Mutating a nanobody against the bleomycin resistance protein

The starting design was a 115-residue nanobody that sat against the bacterial bleomycin resistance protein, mostly on its loops, using all three CDRs and one framework residue. All structures and binding effects here are model predictions, and experiments might show something different.

Target sequence: MARSPANGALAAVPPALAWHNGSMPDSADSALEPALVPEFLVTNLDASLAFWRDLCGFTVLYDRPEERFAYLTLGSAHLMLEEIGDGRHWITAPLELPFGRGINFQISVPDAEGLAASMSAADIPFFLPLETTWYRVGDEETGVTQFIVTDPDGYLVRFQSSLGRRPLRVSAA

Starting nanobody: EVQLVESGGGLVQAGESLRLSCAASGSDVFILVMGWYRQPPGKQREGVAAISNYGNTIYAESVKGRFAISKANAKNTVYLQMNSLRPEDTAVYYCKVSSILNEYWGQGTQVTVSS

Co-folded model of the target and the binder:
Amino acid sequence: MARSPANGALAAVPPALAWHNGSMPDSADSALEPALVPEFLVTNLDASLAFWRDLCGFTVLYDRPEERFAYLTLGSAHLMLEEIGDGRHWITAPLELPFGRGINFQISVPDAEGLAASMSAADIPFFLPLETTWYRVGDEETGVTQFIVTDPDGYLVRFQSSLGRRPLRVSAA
Amino acid sequence: EVQLVESGGGLVQAGESLRLSCAASGSDVFILVMGWYRQPPGKQREGVAAISNYGNTIYAESVKGRFAISKANAKNTVYLQMNSLRPEDTAVYYCKVSSILNEYWGQGTQVTVSS
């Protein structure tokens, strides 16, 4: 089985092969199935969809409106939204705003600058304004343009676009 | 640093209403959430209501339908409208403001509901 190398946060591979009891899904579907899908408990599903779908460009892959639930994708990024209610909830402590304390979600997008402009146009305040940062990775650096906002319930989201890699500068010293 | 000024508490009879307010002032901070907690006599502090900077709200089950939280964005002020008050609502009510780095608490205001 060949694995496509991927640049960016999530690797995808053109799959070809079956690993399961029955037939493997076709290669595109298998390559795009994420191993980790966060589920966000939210106070108001419509408000969350206005942010994630309408402003950020996620697509609803499927939903269950009677359960106040939606499954969203943007490229290889997958997340679930479920409105808090009387049903079963996977909570470790009473929920208090802001939600998601101690975690943040980095999501790769094709154009972080354009998305930041959309956030500004919608009067979304920035937790971290648009910036460019280079991180050391071995003997190279990887560059990103990024910004951080919160969603309507306080979940931190870092949107970033890759600027590629460059060698570390060693000659001038 | 954020300073919180609370007002609106007092003594009322069951079935009456009160409106609490809390104004946040001080150094410029990114405020995420403003809300209210209460501490009934002899009990631990509990959450009452909160509102995000997007306007999303959450309420304790015991106050849903009776209490309403709102805010005035230009003034960094949060309000708690408390209707149909009951003796079990008697507590010290605290304003809480959560920013990027810190949580701030008000001094508390007494609400007493007589039967």

Residues are numbered sequentially along each chain, not by an antibody scheme. In the binder's CDR1, F30 rested on target P125 and F127, and V33 on target L97 and P98. In CDR2, A50 and I58 also met L97, while S52, Y54 and N56 gathered around target P152. Framework Y37 hydrogen-bonded to target E96. In CDR3, K96 formed a salt bridge with E96, though near the like charge of target R101, and I100 lay against F127.

Each variant carried one mutation of a binder residue and was compared with the baseline, the best design up to that point.

The complex with the binder bearing S52→L was predicted to be far looser than with the baseline. The serine had donated a hydrogen bond to the backbone of target P152, and with leucine no reliable binding pose emerged. Leucine has no hydroxyl to make that bond and may also have been too bulky.

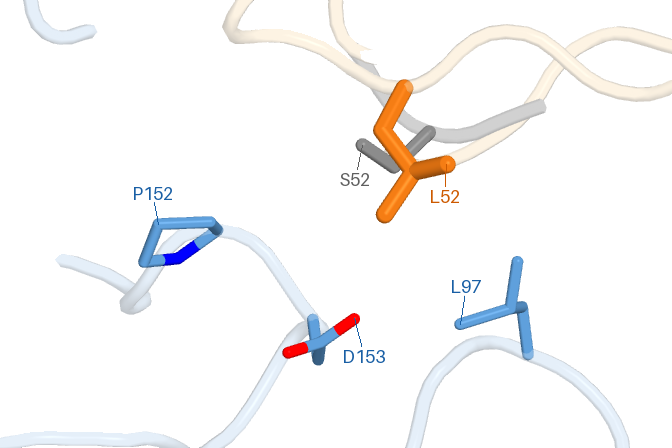
S52→L beside target L97, P152 and D153, with the old side chain in gray, the new one in orange and target residues in blue. Only one of the repeated predictions is pictured each time, with dashes for its possible hydrogen bonds; some don't hold up in repeat predictions, and the text doesn't count them.

Against the baseline, the I58→L variant won on predicted affinity. Isoleucine had touched target L97 and F99; leucine kept both and also reached T43 and E96. The two side chains are equally large, so moving the branch one carbon outward probably improved the fit to this hydrophobic loop. The mutation was carried forward.

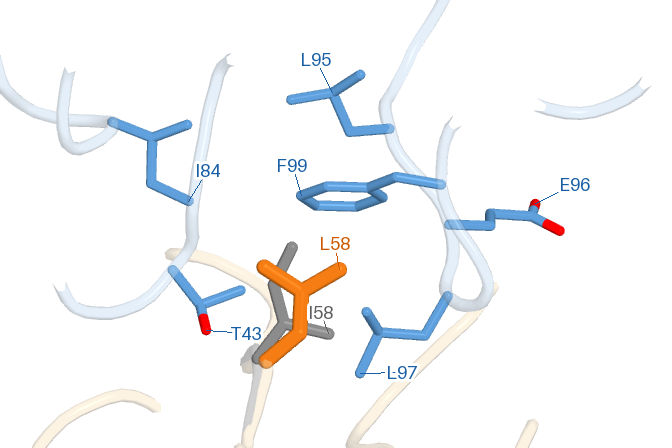
I58→L among target T43, E96, L97 and F99.

Once Y54→T was introduced, the modelled interaction weakened sharply. The tyrosine had lain against target F51, I124, T150, D151 and P152, with a hydrogen bond to the T150 backbone. The threonine variant could not be placed with confidence, presumably because so short a side chain cannot stand in for the ring.

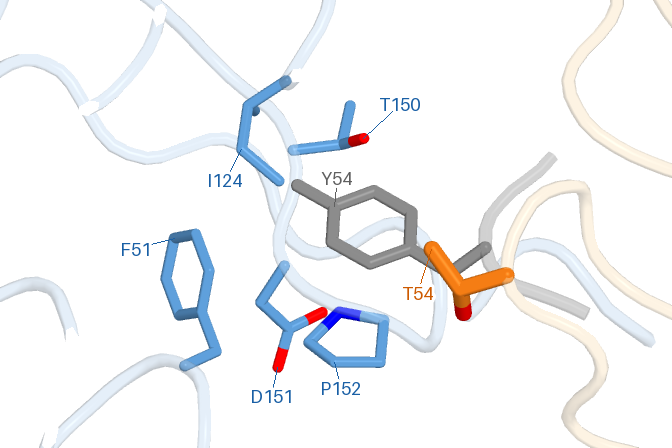
Y54→T with target F51, I124, T150, D151 and P152.

The Y54→S mutant was expected to bind far less avidly than the baseline. Serine touched only target P152, giving up the hydrogen bond and the rest of the tyrosine's packing. A hydroxyl alone was apparently of little use without the ring that carried it toward T150.

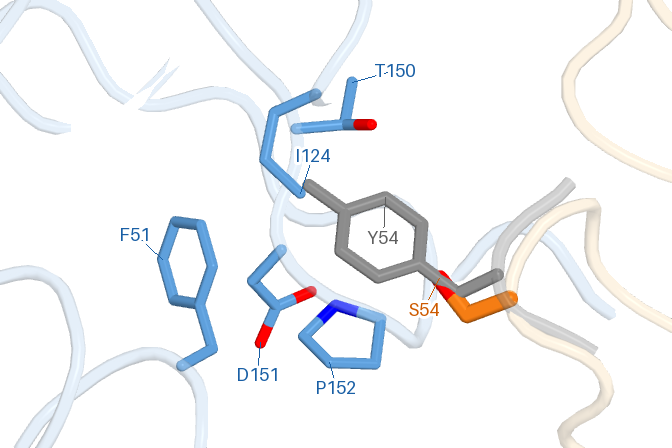
Y54→S with target F51, I124, T150, D151 and P152.

The computed outcome of L58→P was a large loss of binding. Where leucine had covered target T43, E96, L97 and F99, proline left the binder without a dependable pose. Its ring reaches less far and restricts the backbone, and either could have mattered.

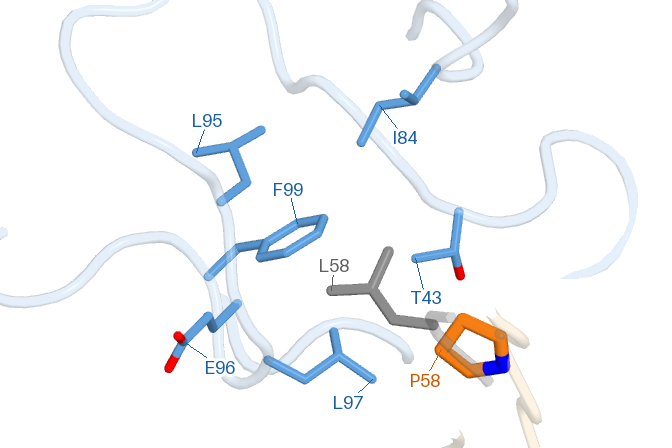
L58→P near target T43, E96, L97 and F99.

Variant L32→I gave a predicted gain in affinity. The leucine in CDR1 had only grazed target T150, whereas isoleucine settled against P98, a residue already met by binder V33. Branching closer to the backbone seems to have put nonpolar surface where the proline ring could use it. This variant became the baseline.

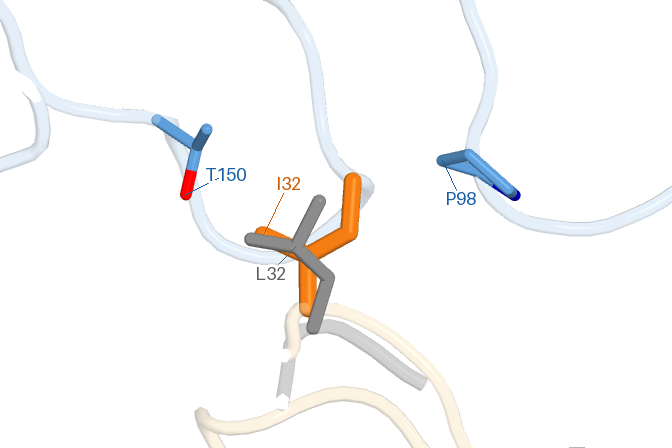
L32→I with target P98 and T150.

With Y54→S made on this new baseline, the complex was likely to be much looser. Serine again kept only target P152, and this time the binder shifted. Binder F30 lost target F127, binder L58 lost target T43, and binder E61 moved away from the like charge of target D86. These distant changes suggest that the tyrosine helped hold the whole nanobody in position.

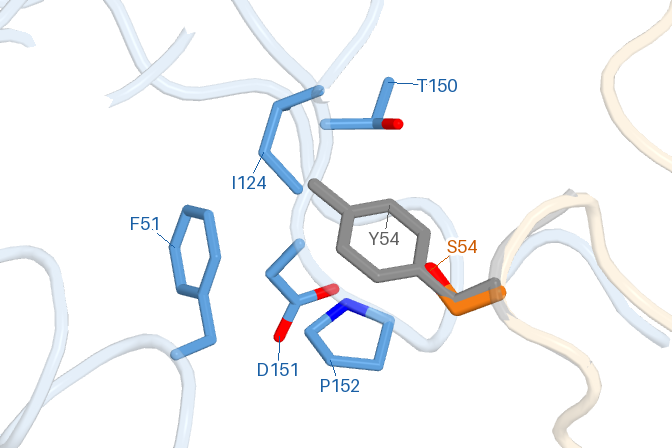
Y54→S with target F51, I124, T150, D151 and P152.

Against the baseline, the L58→E variant lost heavily on predicted affinity, and no trustworthy pose was found. Glutamate would put a negative charge where leucine had met the nonpolar target residues L97 and F99, close to the acidic E96. Both burial of that charge and repulsion are plausible costs.

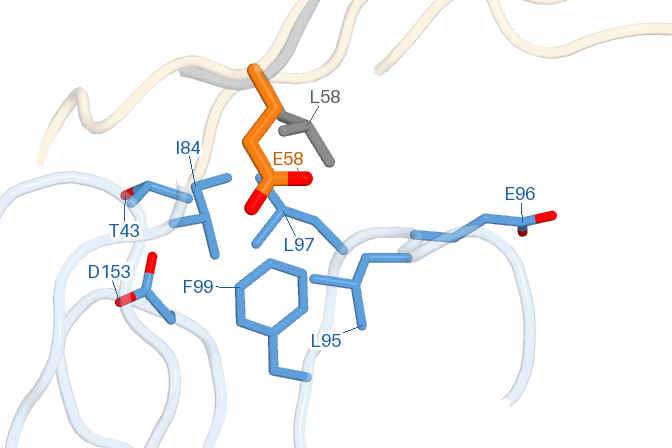
L58→E, laid onto the earlier design's pose, near target E96, L97, F99 and D153.

Once Y54→F was introduced, the modelled interaction weakened. The ring still met target F51, I124, D151 and P152, but both the packing on T150 and the hydrogen bond to its backbone disappeared. Because phenylalanine lacks only the hydroxyl, that group appears to have contributed, while the ring probably kept the loss smaller than with serine or threonine.

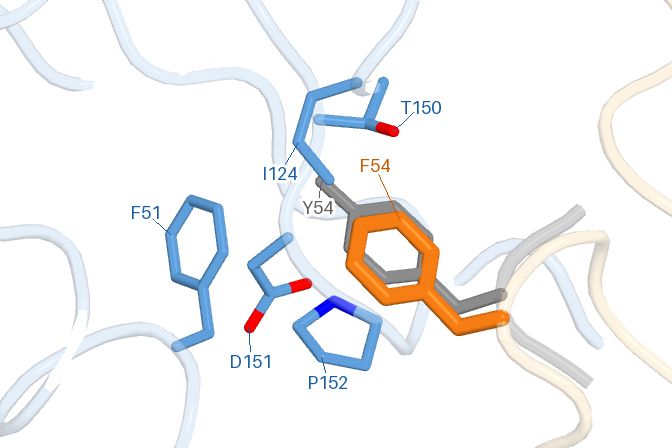
Y54→F with target F51, I124, T150, D151 and P152.

The L58→A mutant was predicted to bind much less avidly than the baseline, and its placement on the target was uncertain. Alanine adds no charge and does not restrict the backbone as proline does. The simplest reading is that a methyl group could not reach target L97 and F99 as leucine had.

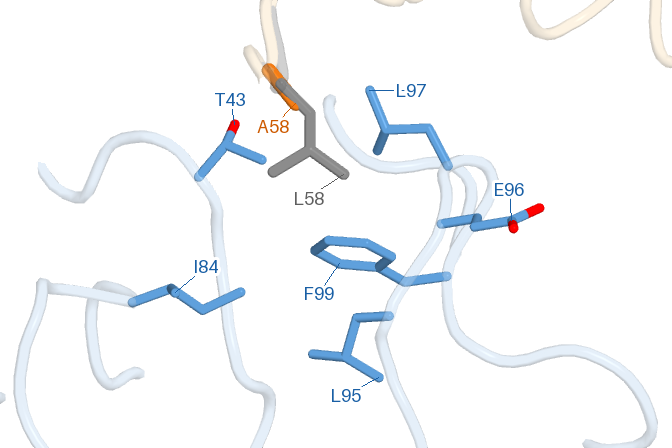
L58→A near target T43, E96, L97 and F99.

The computed outcome of S52→T was a gain in binding. Threonine preserved the serine's hydrogen bond to the backbone of target P152 and added packing against L97, P152 and D153. Its extra methyl group probably filled a small space while leaving the hydroxyl in place. The baseline now carried L32→I/S52→T/I58→L.

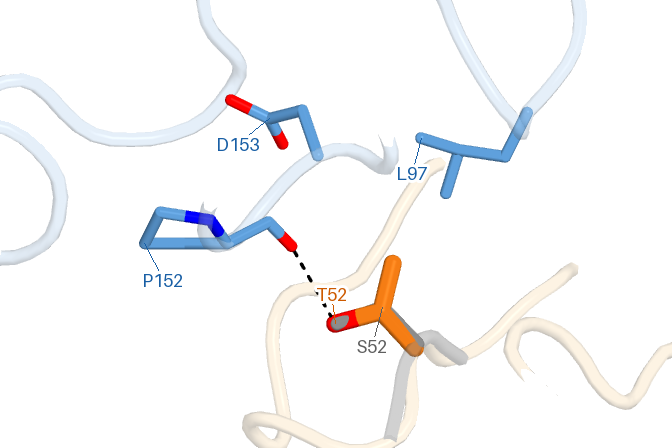
S52→T beside target L97, P152 and D153.

Variant S98→K brought a large predicted drop in affinity. This CDR3 serine of the binder had only brushed target P98, yet with lysine there was no convincing pose. So slight a contact does not explain the loss, although a long, charged side chain may not have been accommodated there.

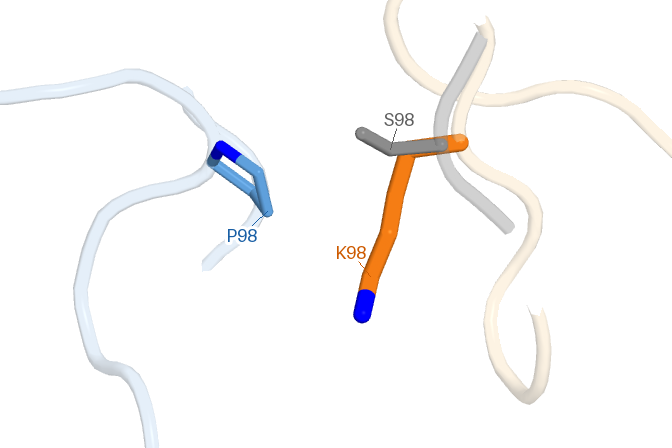
S98→K, laid onto the earlier design's pose, beside target P98.

The complex with the binder bearing Y54→W was likely looser than with the baseline. Tryptophan retained target F51, I124 and P152 but lost T150, D151 and the backbone hydrogen bond. The larger ring system evidently could not reproduce the tyrosine's fit, even though it has a hydrogen-bond donor of its own.

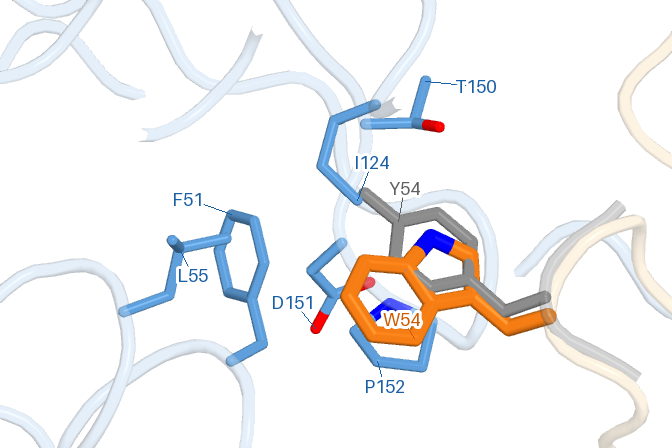
Y54→W with target F51, I124, T150, D151 and P152.

Against the baseline, the L58→F variant lost on predicted affinity. In this baseline, leucine touched target E96, L97 and F99. Phenylalanine kept L97 and F99, gained T43 and L95, and gave up E96. Touching more residues did not help, perhaps because a flat, rigid ring matched the surface less well.

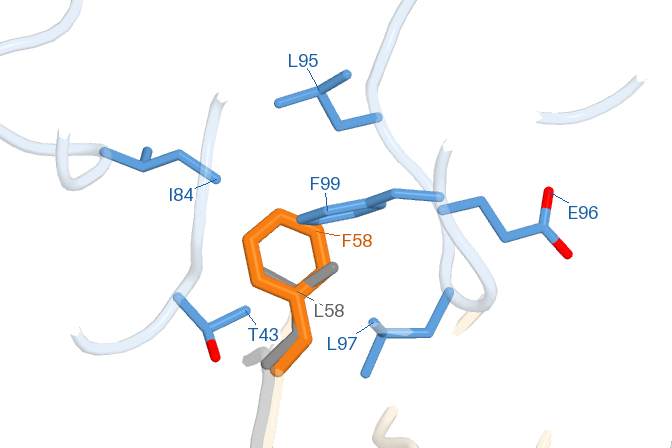
L58→F among target T43, L95, E96, L97 and F99.

Once T57→Y was introduced, the modelled interaction persisted essentially unaltered. Both side chains merely skimmed target T43 and L97, so the ring found nothing new to hold. The salt bridge between binder K96 and target E96 disappeared without an evident penalty, which hints that it was not decisive. The baseline kept its threonine.

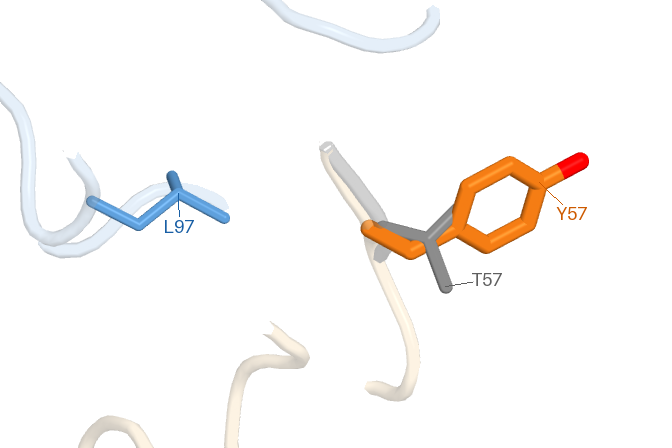
T57→Y beside target L97.

The F30→L mutant was expected to bind about as well as the baseline. Leucine stayed on target P125 and F127 but lost F126. Elsewhere, binder I32 gained contact with target T150, and binder I100 with T150 and L156, which may have offset the smaller side chain. The mutation was not carried forward.

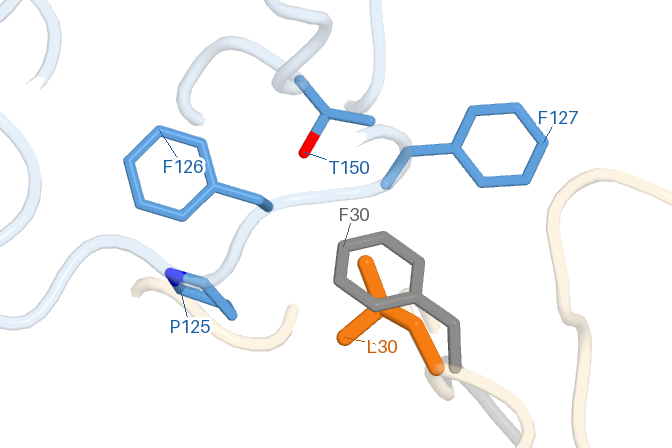
F30→L with target P125, F126, F127 and T150.

The computed outcome of T52→I was a large loss of binding. Isoleucine still touched target P152 and D153 but lost L97 and the hydrogen bond to the P152 backbone. Binder N56 picked up a bond to that backbone, while binder Y54 lost its packing on target F51 and T150. As with leucine here, a larger side chain without a hydroxyl seemed a poor fit, and it appeared to disturb the neighboring tyrosine.

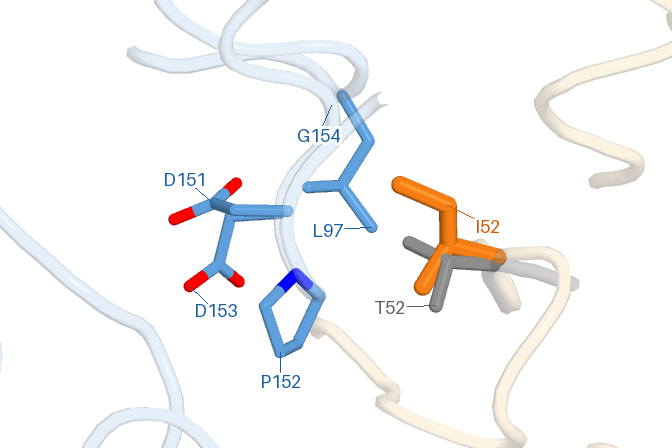
T52→I beside target L97, P152 and D153.

The best design overall was L32→I/S52→T/I58→L. It had a confidently modelled interface and was predicted to bind far better than the starting nanobody.

Final nanobody: EVQLVESGGGLVQAGESLRLSCAASGSDVFIIVMGWYRQPPGKQREGVAAITNYGNTLYAESVKGRFAISKANAKNTVYLQMNSLRPEDTAVYYCKVSSILNEYWGQGTQVTVSS

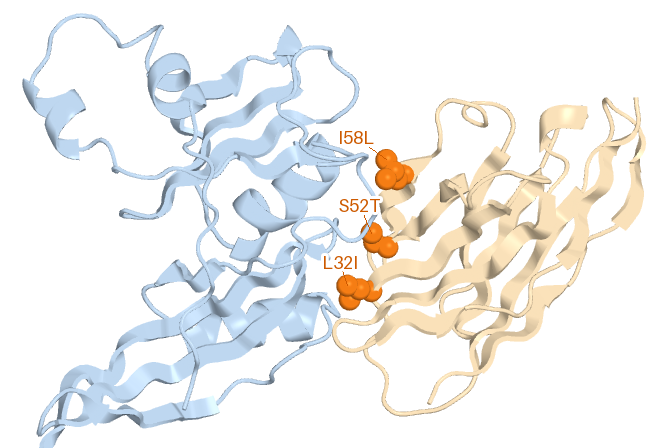
The final complex, with the target in pale blue, the binder in pale orange and the side chains that differ from the start as orange spheres.

For this target, the predictions favor a binder whose CDR2 closely fits two neighboring surfaces. Around target T150 to D153, they favor tyrosine at binder position 54, with its ring against F51 and I124 and a hydrogen bond to the T150 backbone, and threonine at 52, bonding to the P152 backbone while adding a little packing. On the loop from target E96 to F99, they favor medium-sized aliphatic side chains, leucine at 58 and isoleucine at 32. Position 30 accepted either phenylalanine or leucine against target P125 and F127, and 57 accepted threonine or tyrosine. Binder V33, Y37, A50, N56, K96 and I100 also made contacts but were never varied.

The predictions argue against larger aliphatic residues at 52, against small residues at 54 and, less strongly, against other aromatics there. They also disfavor alanine, proline, glutamate or phenylalanine at 58, and lysine at 98. The changes they rewarded were modest adjustments of shape that preserved the existing hydrogen bonds.